# Substitutions in a nanobody directed at a DUF2170 family protein

The target is a DUF2170 family protein from Alphaproteobacteria.

Target sequence: MSARQIPWTLHELKEALERSASFAENEVHCALSETQPDVLEVQLRSAGEITLFLTVGETQILTTTVLWPRDLQDDPAAFEAMMLRNHKKLLPLCALSIDEVDGKEYYELFGAMSVRSTLNSVETELRTIANSALELAADVGPRAGVV

Starting nanobody, numbered sequentially along the chain: EVQLVESGGGLVQAGGSLRLFCAASGFTSSIYVIAWLRQAPGKRREWVADIYSTGSIDYADSVKDRFTISRDNAKNTVSLQMNSLKPEDTAIYFCARGSPFKYAEYDKSVEGLDYWGQGTQVTVSS

Folding the sequences together gives this model.
């Protein structure tokens, strides 16, 4: 299949992900957000409790996932500087950011790709961000090294 | 079971070349760093070069332009091509693999490297 040249709509993307043969049976669960109908929530069974949030804009598909509250991080400024200086080599296909929800800051991972990307590329992005979130949380998150 | 195995060490004249190999097996994580380190007799272990799963590569200043790290994903092998060898390059060379996040956080610290090979001896005669 050649590269997709027609922009995705959110509903087309949801339907394509739900029907994808590249995921194992019951691996992918998609739902439109109850509070923001232009947001697609995606869960991969292999990634446990992680929820990926997808939006489709004019030029890009934006994928995000929430990591942990900033206020739980030991020495946030040092962690942020380390990640900013290094995340190009540490994080495949995504980057670290901070988002604010109801006055509270959270670390998140995000990735942006062309709205004309192939389904295979979108699937790769989802898996990569989910795996990166799990690895980052385990290795350097507020509960790293805790049994 | 995870395993790293080094090979390719030996005796070589100054100015010569060697190629070291680090074969990895049993690893499931696609996010990693693999580093080469070396330890000369009576000295502390020294970082030489590393390669990240993202493709990023770094070299110690002492080996820059002489050593080249590369990765063959099909064979799960990382190699270190060592050219223009000097007597001060004599050491046991180790490959190690770990979490890139811990490794970067501790500034290339061995504490971010969870798995180690047995080491291979490189001896450069003058």
């Amino acid at each position: 299949m050649s590269a997709r040249q027609i922009p995705w709509t959110l509903h087309e993307l949801k339907e394509a992900l739900e029907r994808s043969a590249s995921f194992a049976e019951n691996e992918v669960h998609c739902a439109l957000s109850e509070t923001q109908p232009d947001v697609l929530e995606v869960q991969l069974r292999s990634a446990g409790e992680i929820t990926l949030f997808l939006t489709v804009g004019e030029t890009q598909i934006l994928t995000t996932t929430v990591l942990w509250p900033r206020d739980l991080q030991d020495d946030p400024a040092a962690f942020e500087a380390m990640m900013l200086r290094n995340h190009k080599k540490l994080l495949p296909l995504c980057a670290l950011s901070i988002d604010e929800v109801d006055g509270k800051e959270y670390y998140e991972l995000f990735g942006a790709m062309s709205v004309r990307s192939t389904l295979n590329s979108v699937e790769t992005e989802l898996r990569t961000i989910a795996n990166s979130a799990l690895e980052l949380a385990a290795d350097v998150g507020p509960r790293a090294g805790v049994v | 079971e995870v395993q790293l195995v080094e090979s390719g060490g030996g005796l070589v004249q100054a100015g010569g070349s060697l190629r070291l190999f680090c074969a990895a097996s049993g690893f499931t994580s696609s996010i990693y760093v693999i580093a080469w380190l070396r330890q000369a007799p009576g000295k502390r272990r020294e970082w030489v070069a590393d390669i990240y799963s993202t493709g990023s590569i770094d070299y110690a200043d002492s080996v820059k332009d002489r050593f080249t790290i590369s990765r063959d994903n099909a064979k799960n092998t990382v190699s270190l091509q060592m050219n223009s060898l000097k007597p001060e390059d004599t050491a046991i060379y180790f490959c190690a693999r770990g979490s890139p996040f811990k490794y970067a956080e501790y500034d290339k610290s061995v504490e971010g490297l969870d798995y180690w090979g047995q080491g291979t001896q490189v001896t450069v005669s003058s």

Nothing here has been measured: all structures and all effects on binding are a model's predictions.

Trial 1. The double substitution S30→N/E105→M is predicted to improve binding over the starting design. In CDR1, S30 has no stable partner, whereas N30 lies against target T128 and hydrogen-bonds to it. In CDR3, E105 touches target M82 alone, while M105 reaches target V140 as well. A flexible nonpolar side chain plausibly suits these hydrophobic residues better than a carboxylate does, although the two substitutions cannot be credited separately. Both are carried forward.

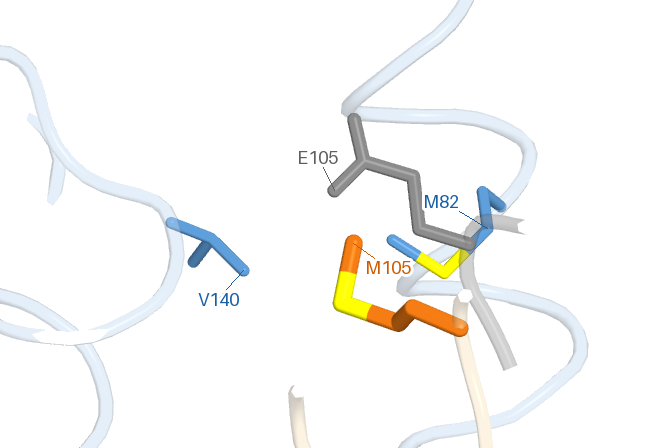
E105→M beside target M82 and V140, with the old side chain in gray, the new one in orange and target residues in blue. Dashes in these pictures mark polar contacts in a single prediction; the description keeps to bonds found in a majority of the models.

Trial 2. P100→A, in CDR3, is predicted to boost binding over the best design so far. The proline only grazes target L90 and E135, and the alanine grazes just L90. More happens in CDR1, where binder N30 and I31 gain backbone hydrogen bonds to target E135 and N30 bonds to target N131, while binder S29 loses its bond to E135. Replacing the rigid ring with a small side chain may let the neighboring loops settle more favorably. The alanine is kept.

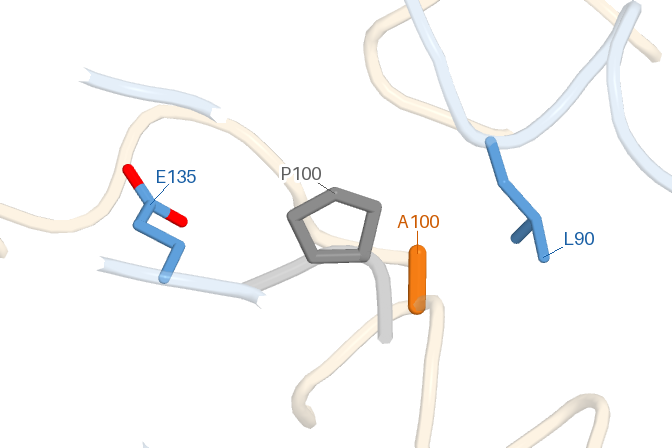
P100→A, shown with target L90 and E135.

Trial 3. I31→R/I34→M is predicted to impair binding. Binder I31 rests against target P92, S132 and E135, with a backbone hydrogen bond to E135. Arginine keeps none of these contacts, and the adjacent binder N30 loses its bonds to target N131 and E135. Position 34 makes no lasting contact with either side chain. The displacement of CDR1 by a long, charged residue at 31 is a likely cause, but an effect of M34 within the nanobody cannot be excluded. Neither substitution is kept.

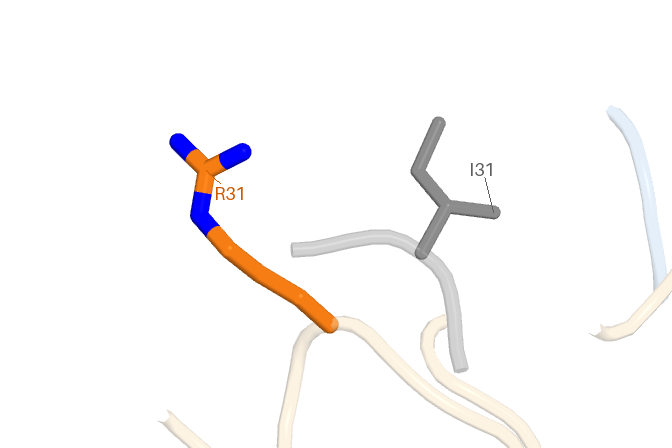
I31→R, with the old binder laid onto the new pose and no target residue near enough to draw.

Trial 4. The pair T54→A/S99→R is predicted to be harmful. In CDR2, T54 hydrogen-bonds to the backbone of target K89; alanine still touches that lysine but has no hydroxyl to offer. In CDR3, R99 replaces the serine's hydrogen bond to target D139 with a salt bridge. Elsewhere, binder N30 loses its bond to target N131, and binder K108 approaches the like-charged K89. The new ion pair apparently does not repay the accompanying costs, which could stem from either substitution. Both are dropped.

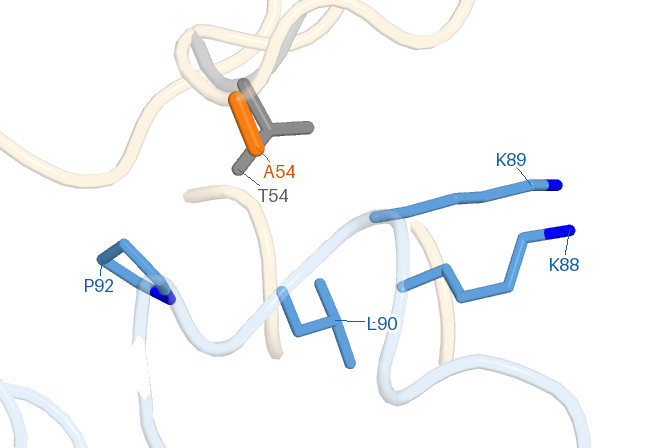
T54→A, shown with target K88, K89, L90 and P92.

Trial 5. D58→E is predicted to be harmless, with no clear gain. Either acid at this CDR2 position forms a salt bridge with target K89, and the flexible lysine can presumably accommodate the extra methylene group. Other contacts shift in both directions: binder T54 gains target L90 and L91, for example, while binder I31 loses target P92. The best design so far retains D58.

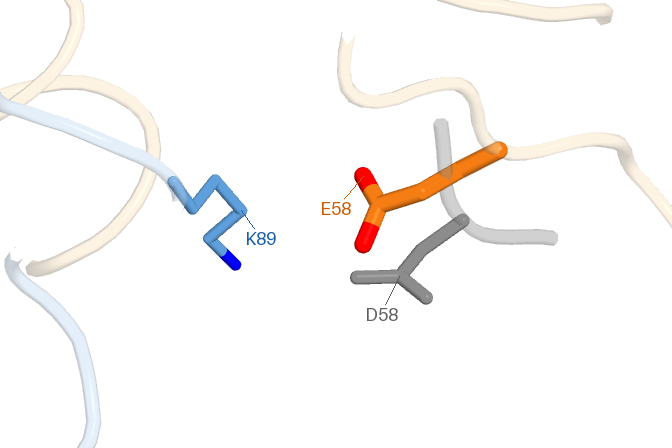
D58→E beside target K89.

Trial 6. S29→R, in CDR1, is predicted to be helpful. The serine only brushes target E135, whereas the arginine lies along that residue and forms a salt bridge with target D139. Binder N30 also settles against target N131. The likely advantage is a combination of reach and charge, since a long cationic side chain can engage an acidic helix face that serine scarcely reaches. R29 joins N30, A100 and M105 in the best design so far.

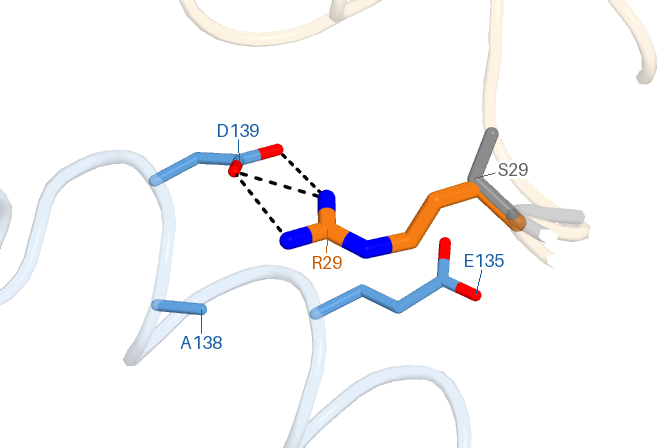
S29→R, shown with target E135, A138 and D139.

Trial 7. F101→V/A104→I is predicted to leave binding about the same. Binder F101 spreads across target L90, L91, E135, L136 and D139. The smaller valine keeps L90 and L136 and adds target V140, while position 104 trades L90 for target M82. Binder R29 also gains a salt bridge with E135. The aromatic ring thus seems replaceable when nonpolar contact with L90 and L136 survives, though I104 or the adjustments in CDR1 may be masking a loss. The pair is not adopted.

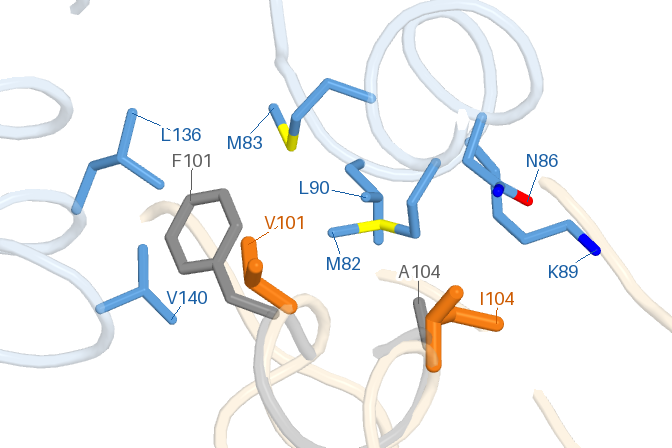
F101→V/A104→I among target M82, M83, N86, K89, L90, L136 and V140.

Trial 8. The CDR2 pair Y52→T/T54→M is predicted to be neutral. The two positions roughly exchange roles. Beforehand, Y52 leans on target K89 and L90 while T54 hydrogen-bonds to the K89 backbone. Afterward, T52 supplies that bond and M54 stretches along target K89, L90, L91 and P92. This segment of the target receives much the same mixture of polar and nonpolar contact, which may explain the even result. Y52 and T54 stay.

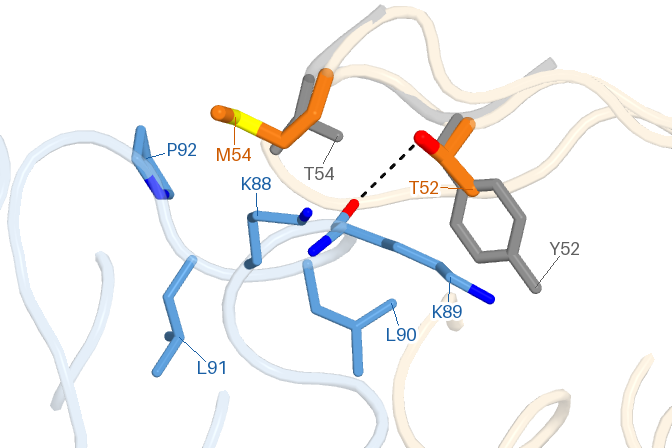
Y52→T/T54→M along target residues K88 to P92.

Trial 9. I31→E/Y52→W is predicted to diminish binding sharply. The contacts do little to explain so large a loss. Binder E31 still touches target P92, keeps the backbone bond to target E135 and hydrogen-bonds to target S132, and W52 covers target K89 and L90 as the tyrosine does. One possibility is that a carboxylate pays heavily for shedding water in the isoleucine's place, close to the acidic E135. The bulk of tryptophan may also contribute. Both substitutions are discarded.

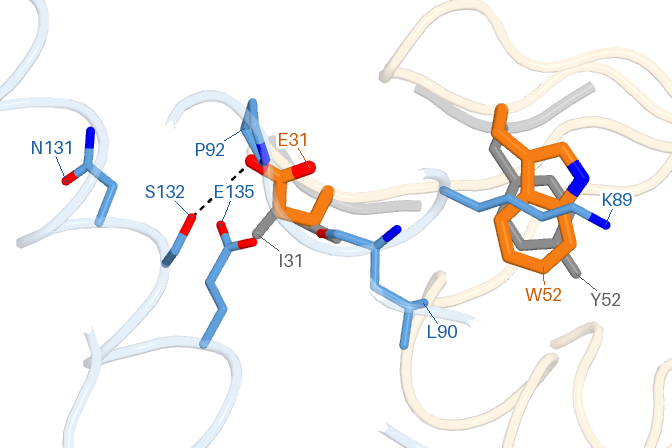
I31→E/Y52→W, shown with target K89, L90, P92, N131, S132 and E135.

Trial 10. S99→E is predicted to impair binding. The serine's hydrogen bond to target D139 gives way to a close approach between two negative side chains, and binder K102 loses its contact with D139. Repulsion is a reasonable inference. Since arginine here is also part of an unfavorable pair in trial 4, the position may prefer a small neutral residue to a long one of either charge. S99 is retained.

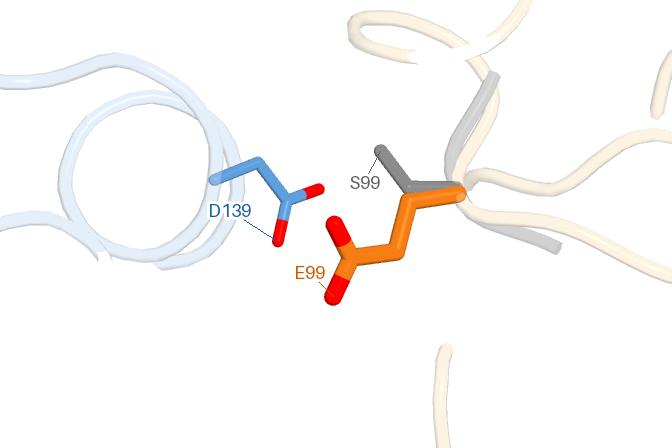
S99→E beside target D139.

Trial 11. T54→V is predicted to be harmless, leaving binding essentially level. Valine has nearly the shape of threonine and preserves the contacts with target K89 and P92, but it cannot hydrogen-bond to the K89 backbone. That bond therefore appears dispensable. By inference, the loss in trial 4 owes more to the small size of alanine, or to R99, than to the missing hydroxyl. With nothing gained, T54 remains.

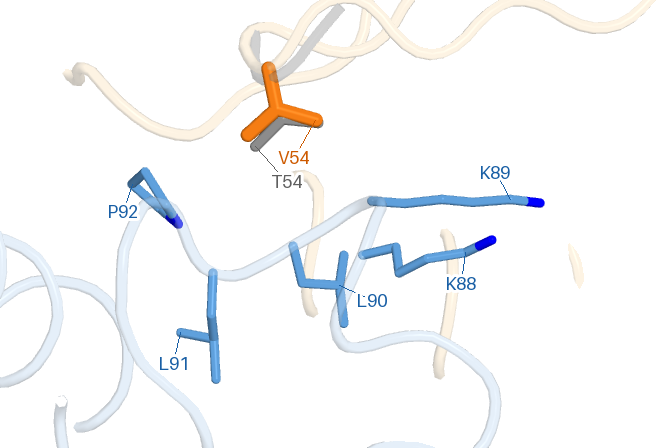
T54→V, shown with target K88, K89, L90, L91 and P92.

Trial 12. For N30→L/A104→V, the prediction is little change in binding. Binder L30 keeps the asparagine's contact with target N131 and its backbone bond to target E135, and adds target P92 and T128. Binder V104 extends from target L90 to M82 and N86. Meanwhile, binder I31 no longer rests against E135, and binder Y52 loses L90. The larger side chains may simply redistribute contact across the interface, and neither is carried forward.

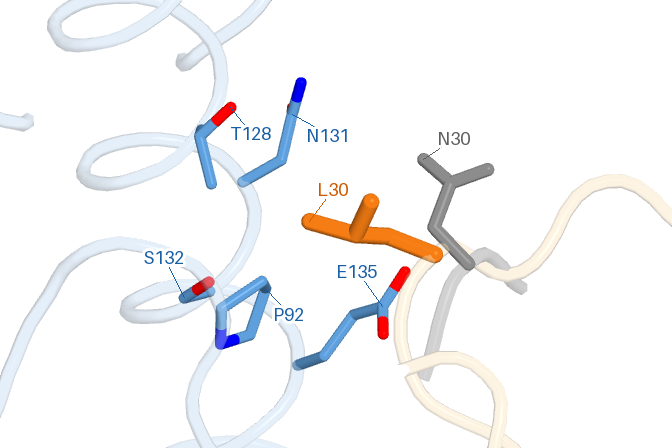
N30→L among target P92, T128, N131, S132 and E135.

Trial 13. S56→R/M105→F is predicted to diminish binding. In CDR2, R56 touches target K89 just as the serine does, but it brings a positive charge toward a lysine and gains no partner. Binder F105 keeps target M82 and loses target V140, perhaps because a rigid ring fits between them less readily than methionine. Either change could account for the decline, and the best design so far is unchanged.

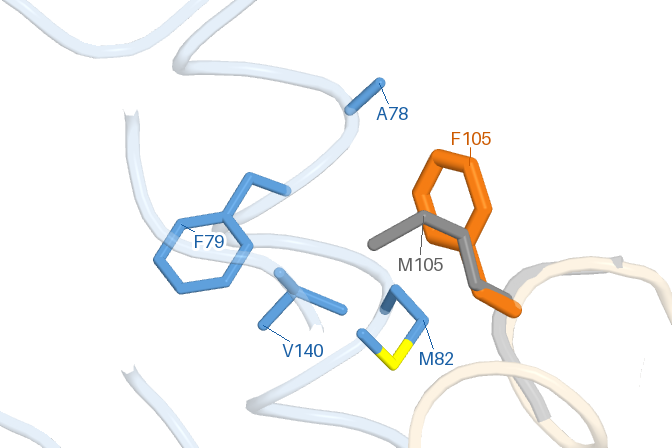
M105→F, shown with target A78, F79, M82 and V140.

Trial 14. The CDR3 pair F101→R/M105→W is predicted to be harmful. Both new residues nevertheless make extensive contact. R101 forms a salt bridge with target E135 and hydrogen-bonds to target S132 and the L90 backbone, while W105 adds target A78 and F79 to M82 and V140. However, binder I31 no longer rests against S132 and E135, and binder N30 leaves target N131. The arginine may compete with CDR1 and bury charge beside target L90 and L136, although the tryptophan's share is unknown. Neither is kept.

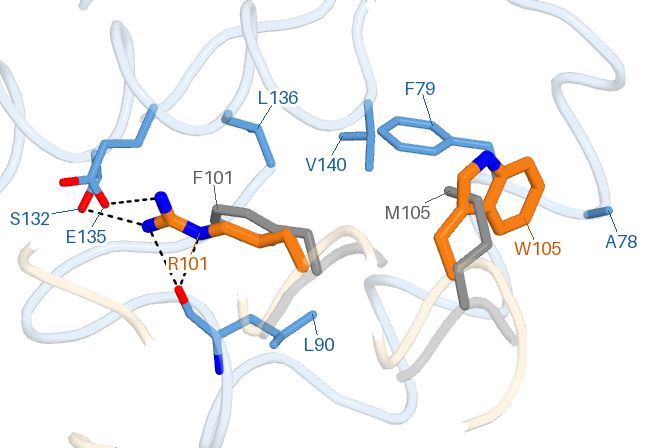
F101→R/M105→W among target A78, F79, L90, S132, E135, L136 and V140.

Trial 15. A100→V is predicted to impair binding. Valine sits firmly against target L90, which alanine only skims, so the contacts alone do not explain the result. Alanine fares better than both proline and valine at this position, suggesting that CDR3 needs a small residue here that places few constraints on its backbone. A100 stays.

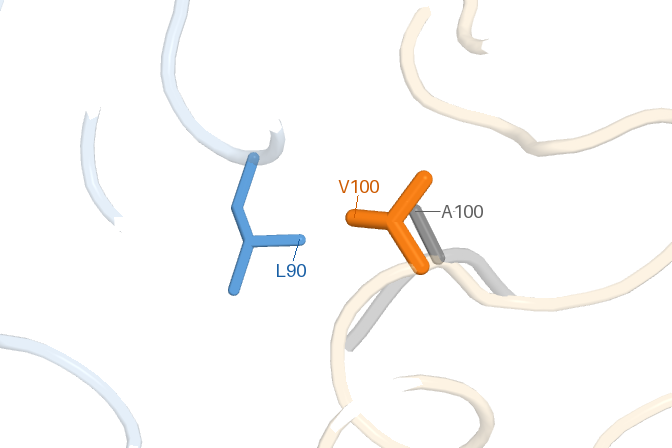
A100→V beside target L90.

The best design overall emerges from trial 6 and carries S29→R/S30→N/P100→A/E105→M. It is predicted to bind far better than the starting nanobody, with moderate confidence in the modelled interface.

Final sequence: EVQLVESGGGLVQAGGSLRLFCAASGFTRNIYVIAWLRQAPGKRREWVADIYSTGSIDYADSVKDRFTISRDNAKNTVSLQMNSLKPEDTAIYFCARGSAFKYAMYDKSVEGLDYWGQGTQVTVSS

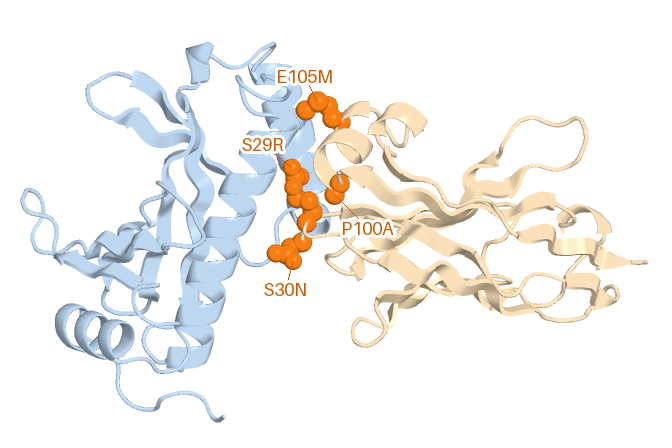
The whole final complex, with the target in pale blue, the binder in pale orange and the side chains of R29, N30, A100 and M105 as orange spheres.

The predictions favor a binder that meets the target's acidic helix face, at E135 and D139, with carefully placed polar groups. These are a long positive side chain at binder position 29, a small neutral hydrogen-bond donor at 99, and the backbone of residues 30 and 31. Isoleucine is the preferred side chain among those tried at 31, against target P92 and S132, while 30 appears to accept asparagine or leucine.

Over the target's hydrophobic residues M82, L90, L136 and V140, the predictions favor a nonpolar stretch of CDR3: alanine at 100, a hydrophobic residue such as phenylalanine at 101, a small or medium aliphatic one at 104, and methionine at 105. Around target K89 they allow more freedom, with either acid at binder position 58 and several ways for 52 and 54 to cover the adjoining loop.

The clearest things to avoid, each tested alone, are glutamate at 99 and proline or valine at 100. Charge at 31, arginine at 56, 99 or 101, tryptophan at 52, alanine at 54 and aromatic rings at 105 are also suspect, though each appears only in a pair. Additional contacts do not by themselves improve predicted binding, particularly when they come at the expense of those made by CDR1.